The target was a VapC family toxin from an archaeal type II toxin-antitoxin system: MTMLFDASAIINLCSRGEVEKLEGYTSTLAIYEIGNAIWKQAYQRRKISIEEGIIALDVLYEILENLKKLEVGDPREVLKIAVDEGLTFYDASYLHLAVKNNLTFVTDDDKLYRTAEKYIRVLKSKEL

The starting design was a 90-residue minibinder: MDEEERSERLLRAIIRLLLHLIFNDDPDVEELIEELLEAVEEGDLESASPLKDRMLRVIASLLERQGRGRLFESVERAYEEKAEASRPRQ

Computed backbone of the complex, before any changes:
């Protein structure tokens, strides 16, 4: 079964030591979302230094290299999904990619999970 | 478990603890530290591993800032002993 992972699933699988389960696809957006998650820990929360954040980024970037990256697809279809379902454009882009490519979608975002169930097979990262 | 599997287990244990500490607000790390210690003790450290060293230093620093540095002392000792044993003789 071929899977598409969003950033939430990638981070959570890695945080549980389940990197071997990251096999298949993600979006080209994933690195930006991961970078932003690290930025929140360093800038907003002051939990880590910039040097520590760079190490986290290096680790996650290397893990991402094991996944195939899909471009965002048709932005008009993404916009329709986002407006119809009340998703951000970014969340809708992952759902669009999963549906377009007939991939099992893996996400730990509860709202995106519930929305995606209407369209395609979806799993939480813990279900893998 | 062969050497490659032990090396991968060690790397995964380090990454798990690092990312758990960074991304979880209320990390319960005692079990993760025990798993890492087992992986260090069972693993065969190749010569210098700068990325592993850097990650372990970040973990130690994060735990120290949380007042939990003592939880990590056994891992640090085990890792240093392994690193010393793999160091070339002069």
């Amino acid at each position: 079964m071929t899977m598409l992972f969003d950033a939430s699933a990638i981070i959570n699988l890695c945080s549980r030591g389940e990197v071997e389960k990251l096999e298949g696809y993600t979006s080209t957006l994933a690195i930006y979302e991961i970078g932003n998650a690290i930025w929140k820990q360093a800038y907003q929360r002051r939990k880590i230094s910039i040097e520590e954040g760079i190490i986290a980024l290096d680790v996650l970037y290397e893990i991402l290299e094991n996944l195939k990256k899909l471009e965002v697809g048709d932005p008009r279809e993404v916009l329709k999904i986002a407006v119809d379902e009340g998703l951000t454009f970014y969340d809708a882009s992952y759902l669009h990619l999963a549906v377009k490519n007939n991939l099992t979608f893996v996400t730990d975002d509860d709202k995106l999970y519930r929305t995606a169930e209407k369209y395609i097979r979806v799993l939480k990262s813990k279900e893998l | 478990m062969d050497e490659e599997e032990r090396s991968e287990r060690l790397l995964r244990a380090i990454i798990r603890l690092l990312l758990h500490l960074i991304f979880n607000d209320d990390p319960d790390v005692e079990e993760l530290i025990e798993e890492l210690l087992e992986a260090v003790e069972e693993g065969d450290l190749e010569s210098a591993s700068p990325l592993k060293d850097r990650m372990l230093r970040v973990i130690a620093s994060l735990l120290e800032r949380q007042g939990r540095g003592r939880l990590f002392e056994s891992v640090e000792r085990a890792y240093e002993e392994k690193a010393e044993a793999s160091r070339p003789r002069q």

The site was a mostly helical surface of the target. Binder helix 1 lay against hydrophobic target residues including I11, C14, V59 and L60, and its end met the target loop bearing K47 and I48. Binder helix 3 faced the target's E52, I55 and D58.

All structures and binding effects described here came from computational prediction, not laboratory tests. Each step mutated the reference, meaning the best design so far, and only an improvement replaced it.

## Step 1: positions 19 and 65

The binder's mutations were L to A at position 19 and R to Q at position 65. L19 had packed against target C14, S15 and L60, while R65 had bonded to the target's K47 backbone and E52 side chain. With both applied, predicted binding was greatly reduced, and they were discarded. No reliable pose emerged. Losing hydrophobic bulk, a salt bridge, or both could have been responsible.

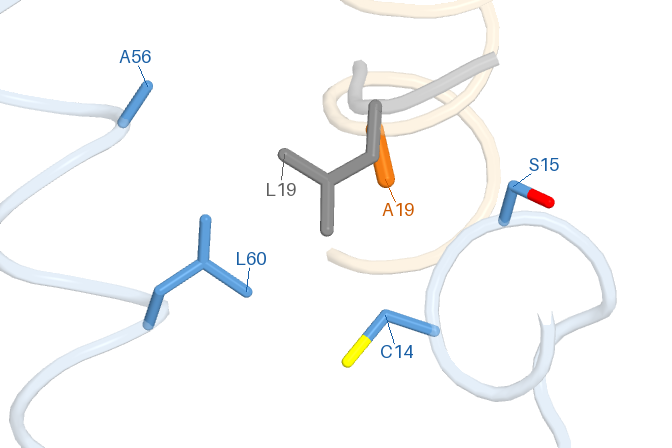
L to A at position 19 near target C14, S15, A56 and L60, with the old side chain gray, the new one orange and target residues blue. Each close-up shows one of several predicted models, with close polar atoms joined by dashes; the text follows the consensus of the predictions, so the two can differ.

## Step 2: positions 22 and 65

This step changed I to Y at position 22 and R to I at position 65. I22 had rested against target Q41 and I48, with a backbone hydrogen bond to K47, and R65 had paired with target E52. The computed verdict was strongly unfavorable. The complex could not be modelled with confidence. Tyrosine may have been too large, and isoleucine could not form a salt bridge.

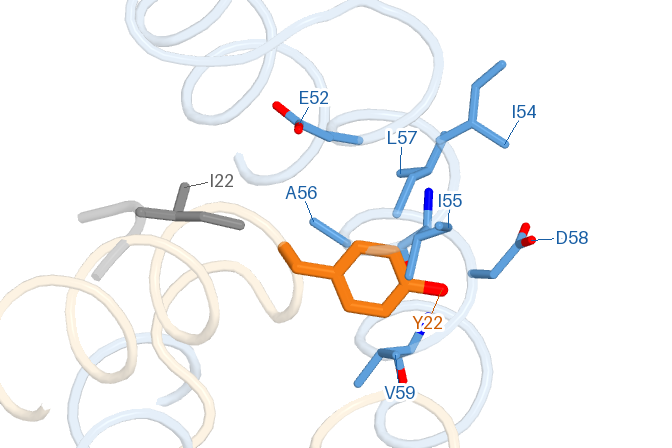
I to Y at position 22, overlaid on the reference pose near target E52, I55 and A56.

## Step 3: positions 12 and 16

The mutations were R to N at position 12 and R to G at position 16. Binder R12 had grazed target G17 and E20. Binder R16 had packed against the target's R16 and G17 and hydrogen-bonded to the backbone there. Predicted binding went up, and this variant became the reference.

N12 packed against target V19 and hydrogen-bonded to E20, G16 made only light contact, and binder F23 gained target I38. Smaller side chains may have let the helix settle better, though neither mutation could be credited alone.

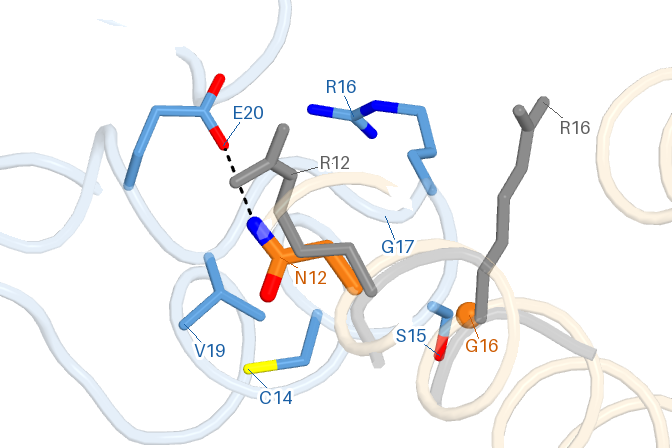
R to G at position 16 and R to N at position 12, beside target S15, R16, G17, V19 and E20.

## Step 4: positions 8 and 22

Next came E to R at position 8, which had brushed target E20, and I to V at position 22, which had packed against target Q41 and I48. The variant was predicted to associate about as readily as the reference, which stayed. R8 formed a salt bridge with target E20, while V22 kept only the backbone bond to K47. The changes may have offset each other or simply mattered little.

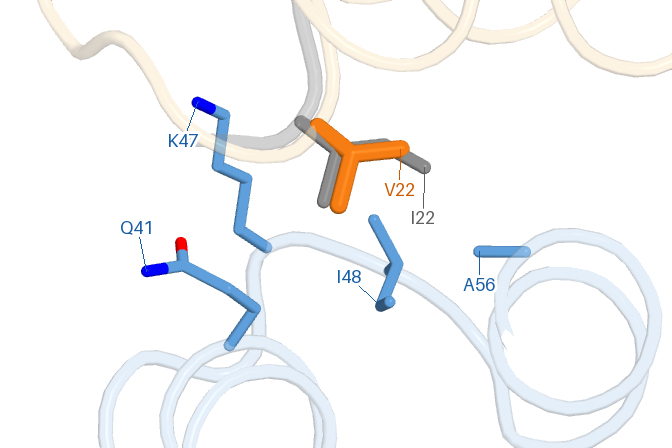
I to V at position 22, with target Q41, K47, I48 and A56.

## Step 5: positions 54 and 62

The binder took R to Y at position 54 and L to Y at position 62. R54 had contacted target I55 and formed a salt bridge with D58, and L62 had skimmed target K47, I48 and E52. Engagement was predicted to be impaired. Y54 kept I55 but lost the salt bridge, and Y62 added nothing. Binder L51 and M55 also left target V59, suggesting that helix 3 sat less well.

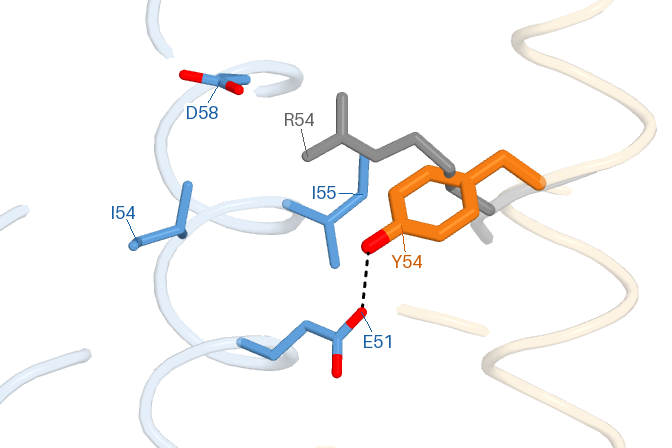
R to Y at position 54, near target I54, I55 and D58.

## Step 6: positions 15 and 19

Here the mutations were I to Y at position 15 and L to V at position 19. I15 had packed against target V19, V59 and I63, and L19 against target C14, S15 and L60. The pair disfavored binding in the model. Y15 kept its partners and added a hydrogen bond to target E62, but V19 of the binder fell short of L60. The extra bond apparently did not make up for poorer packing.

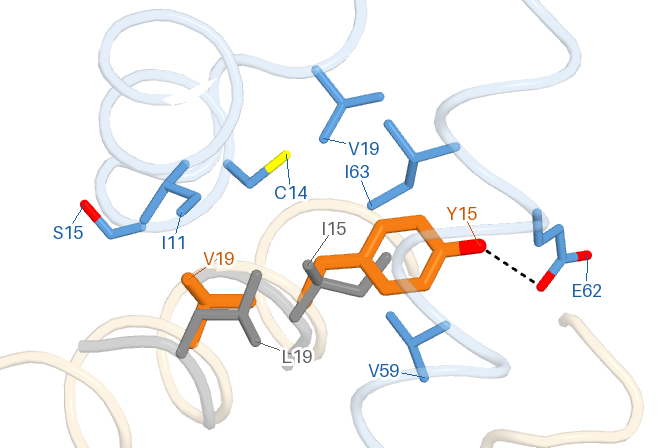
I to Y at position 15 and L to V at position 19, among target C14, S15, V59, E62 and I63.

## Step 7: positions 58 and 61

This step made V to A at position 58, which had leaned on target E52 and I55, and S to E at position 61, which had hydrogen-bonded to E52. Predicted binding was maintained, so the reference stood. A58 made little contact, and E61 put a like charge beside target E52. New packing of binder L19 on A56 and binder L62 on E52 may have compensated.

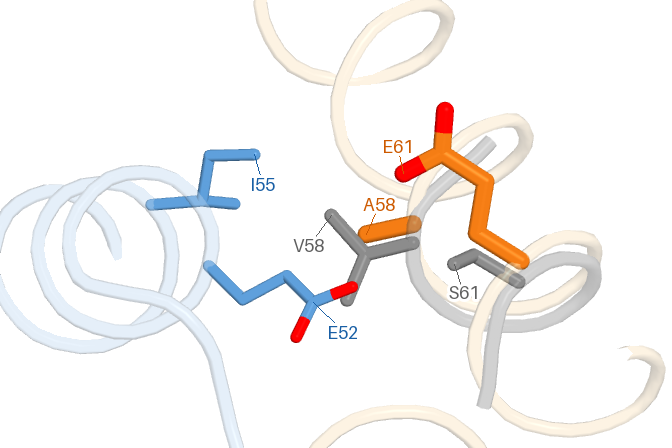
V to A at position 58 and S to E at position 61, facing target E52 and I55.

## Step 8: positions 21 and 66

The mutations were L to F at position 21 and Q to W at position 66. L21 had bonded to target K47 through its backbone, and Q66 had lacked a steady partner. The modelled verdict was unfavorable. F21 kept the bond and W66 merely brushed K47, so the contacts did not explain the decline.

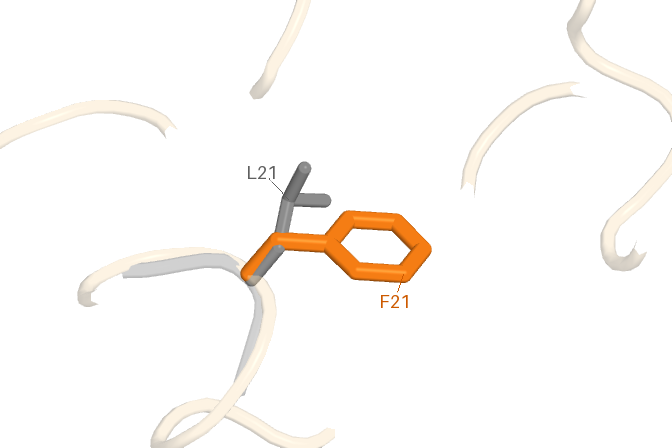
L to F at position 21, with no target residue near enough to draw.

## Step 9: positions 8 and 16

Next were E to N at position 8 and G to I at position 16. Both old residues had made faint contacts, E8 with target E20 and G16 with target C14, S15 and G17. Predicted binding went down sharply. N8 had no steady partner, and I16 pressed on target G17. Binder N12 lost V19 and E20, and binder I15 lost I63, as if the bulk at 16 had propped the helix away.

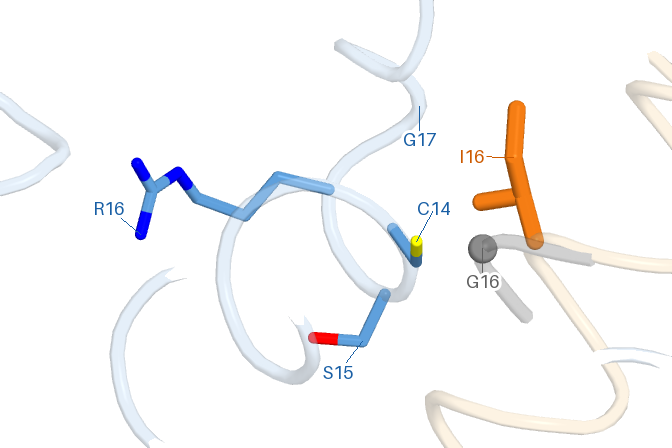
G to I at position 16, against target C14, S15, R16 and G17.

## Step 10: positions 8 and 15

The binder took E to I at position 8, formerly just touching target E20, and I to L at position 15, formerly packed against target V19, V59 and I63. This variant was expected to associate less readily than the reference. I8 found no partner, and L15 traded target V19 for C14. Side-chain shape at 15 may have mattered, as may an exposed hydrophobic residue at 8.

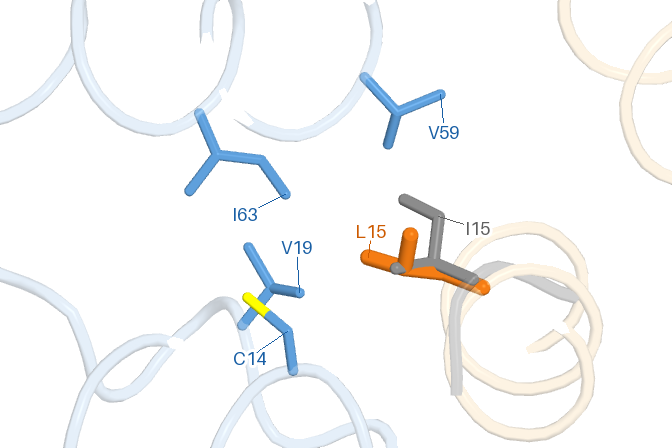
I to L at position 15, surrounded by target C14, V19, V59 and I63.

## Step 11: positions 22 and 58

This step combined I to V at position 22 with V to A at position 58. I22 had touched target Q41, K47 and I48, and V58 had touched target E52 and I55. Predicted engagement was preserved, leaving the reference in place. V22 kept K47 and I48, A58 largely withdrew, and binder R65 lost its bond to K47. Binder L62 gained I48 and E52, perhaps using the freed space.

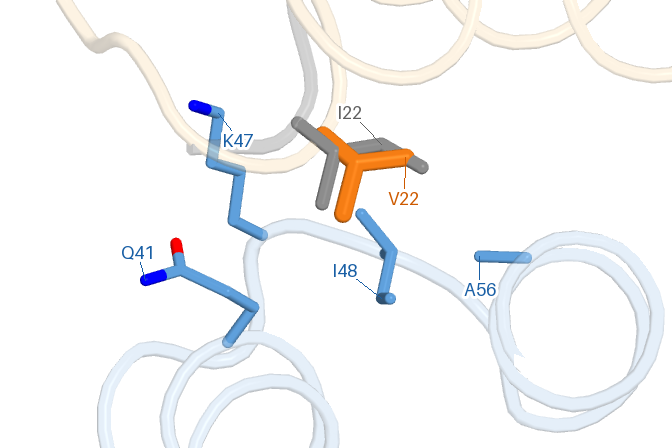
I to V at position 22, beside target Q41, K47, I48 and A56.

## Step 12: positions 22 and 24

The mutations were I to H at position 22 and N to S at position 24. Both old residues had made backbone hydrogen bonds to target K47, and I22 had also packed against Q41 and I48. The pair strongly disfavored computed binding. No dependable pose was found. A polar ring may have fitted position 22 badly, although the serine's share was unknown.

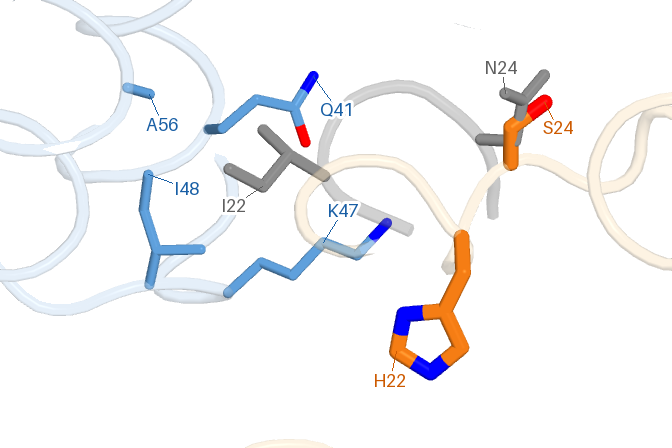
I to H at position 22 and N to S at position 24, overlaid on the reference pose near target Q41, K47 and I48.

## Step 13: positions 22 and 58

Here the changes were I to M at position 22, which had contacted target Q41, K47 and I48, and V to N at position 58, which had contacted target E52 and I55. With these applied, predicted binding was much reduced. M22 lost Q41 but reached E52 and A56, and N58 kept valine's partners. The contacts gave no clear explanation, though methionine's length or asparagine's polarity may have been costly.

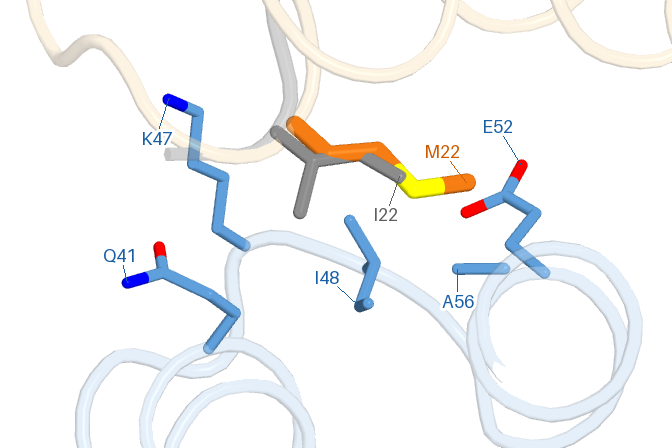
I to M at position 22, with target Q41, K47, I48, E52 and A56.

## Step 14: positions 18 and 24

The binder took L to F at position 18 and N to S at position 24. L18 had made no steady target contact, and N24 had bonded to target K47 through its backbone. The computed verdict was favorable, and this variant became the reference.

F18 reached target I55, A56 and V59, S24 kept the backbone bond, and binder I15 gained target C14. The aromatic ring plausibly covered hydrophobic surface that leucine had missed, though it was not tested alone.

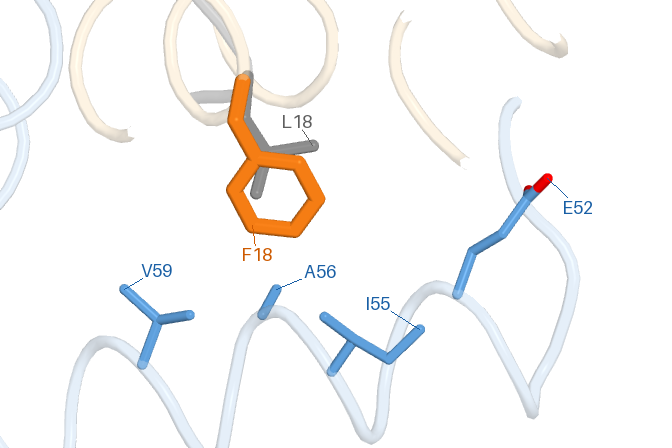
L to F at position 18, facing target E52, I55, A56 and V59.

## Step 15: positions 22 and 64

Next came I to V at position 22, which had touched target Q41, K47 and I48, and E to D at position 64, which had no steady partner. Predicted binding stayed put, as did the reference. V22 retained K47 and I48, and D64 remained unengaged. Across the variants at 22, only the compact, beta-branched valine had appeared an adequate substitute.

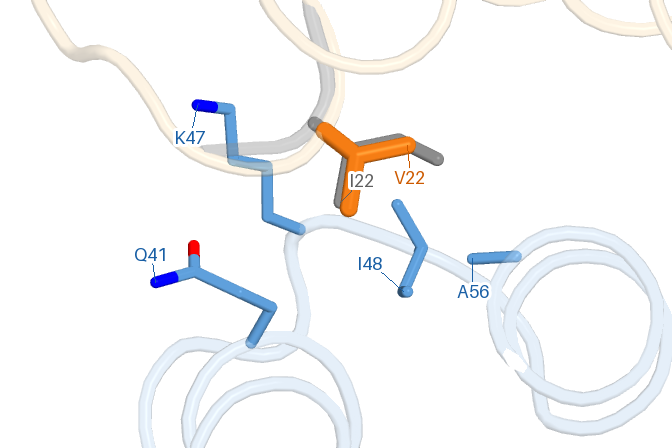
I to V at position 22, near target Q41, K47, I48 and A56.

## Step 16: positions 8 and 19

The mutations were E to R at position 8, now without a steady partner, and L to I at position 19, which had packed against target C14, S15 and L60. The variant was modelled to associate about as readily as the reference and was not kept. R8 made no steady contact. I19 held all of leucine's partners, suggesting that reach mattered more than branching here, although binder I15 lost target V59.

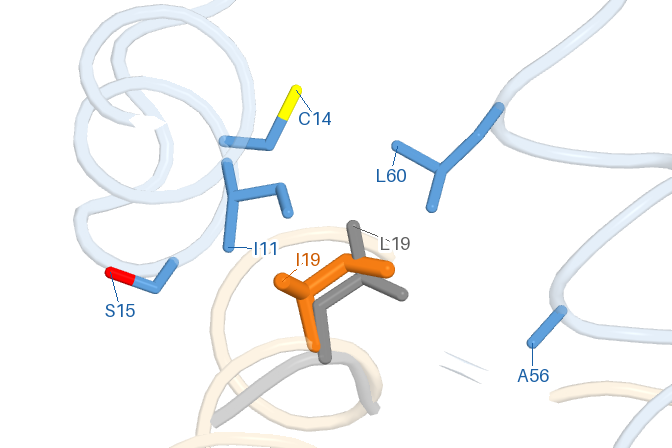
L to I at position 19, among target I11, C14, S15, A56 and L60.

## Step 17: positions 55 and 62

This step changed M to V at position 55 and L to Y at position 62. M55 had packed against target V59, and L62 had grazed target K47, I48 and E52. Engagement was expected to be impaired. V55 scarcely reached the target, Y62 again added nothing, and binder I15 and R54 lost packing. Either a shortened side chain or an awkward ring may have unsettled the interface.

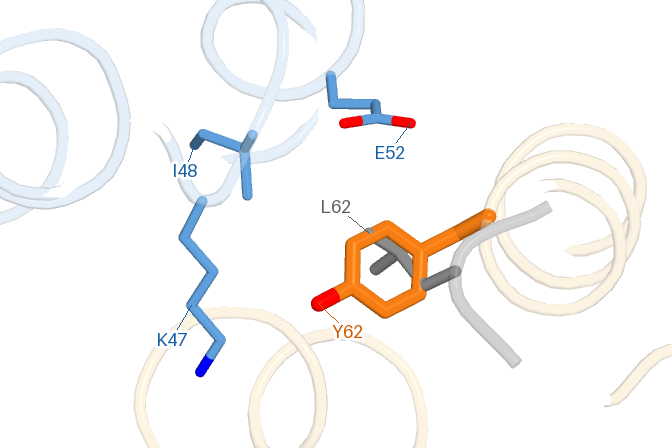
L to Y at position 62, beside target K47, I48 and E52.

## Step 18: positions 16 and 48

The mutations were G to R at position 16, which had lightly touched target C14 through G17, and A to Q at position 48, which had no steady contact. The pair disfavored predicted binding and was dropped. Binder R16 packed against target S15 and R16, while Q48 stayed unengaged. As in step 9, binder N12 lost V19 and binder I15 lost I63, again suggesting that bulk at 16 displaced the helix.

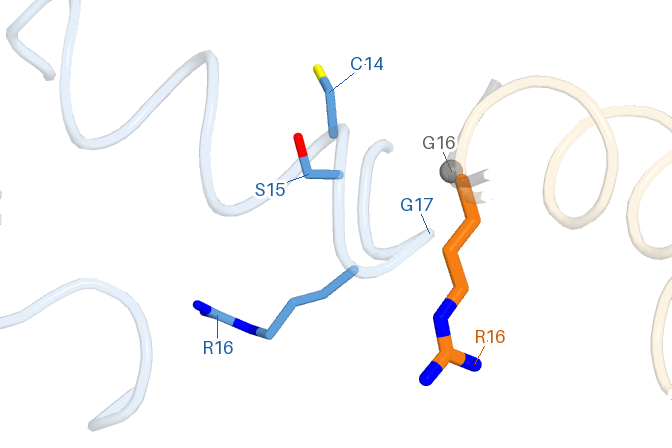
G to R at position 16, against target C14, S15, R16 and G17.

## The resulting design

The best design came from step 14: MDEEERSERLLNAIIGLFLHLIFSDDPDVEELIEELLEAVEEGDLESASPLKDRMLRVIASLLERQGRGRLFESVERAYEEKAEASRPRQ

It carried R to N at position 12, R to G at position 16, L to F at position 18 and N to S at position 24. Its interface was modelled with confidence, and its predicted binding was far better than that of the starting design.

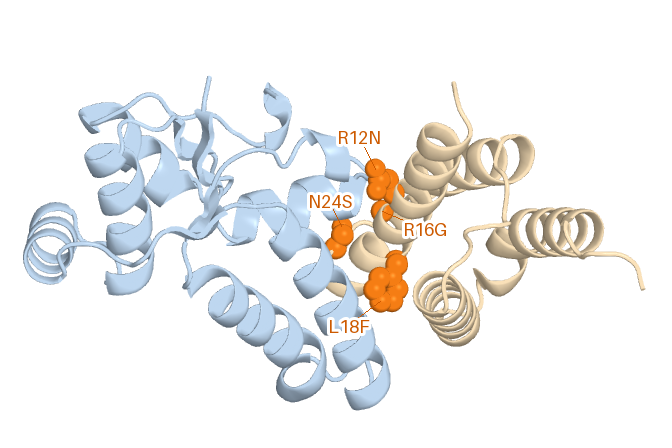
The whole final complex, with the target pale blue, the binder pale orange and the side chains that differ from the start as orange spheres.

Because mutations came in pairs, preferences at single positions remained inferences. The predictions favored a hydrophobic face on binder helix 1: isoleucine at 15 against target V19, V59 and I63, phenylalanine at 18 over I55, A56 and V59, and leucine or isoleucine at 19 reaching L60. Binder F23, never varied, packed among target I11, A37, I38, Q41 and L60. Position 22 suited isoleucine or valine, and glycine at 16 went well with an asparagine at 12 that bonded to target E20.

Around this core, the favored design kept backbone bonds from positions 21, 22 and 24 to target K47, and binder M55 against target V59. It also kept salt bridges from binder D25, R54 and R65 to target R45, D58 and E52, respectively. The predictions argued against bulk at 16, shorter side chains at 19, rings or methionine at 22, tyrosine at 62, and giving up the arginines at 54 and 65.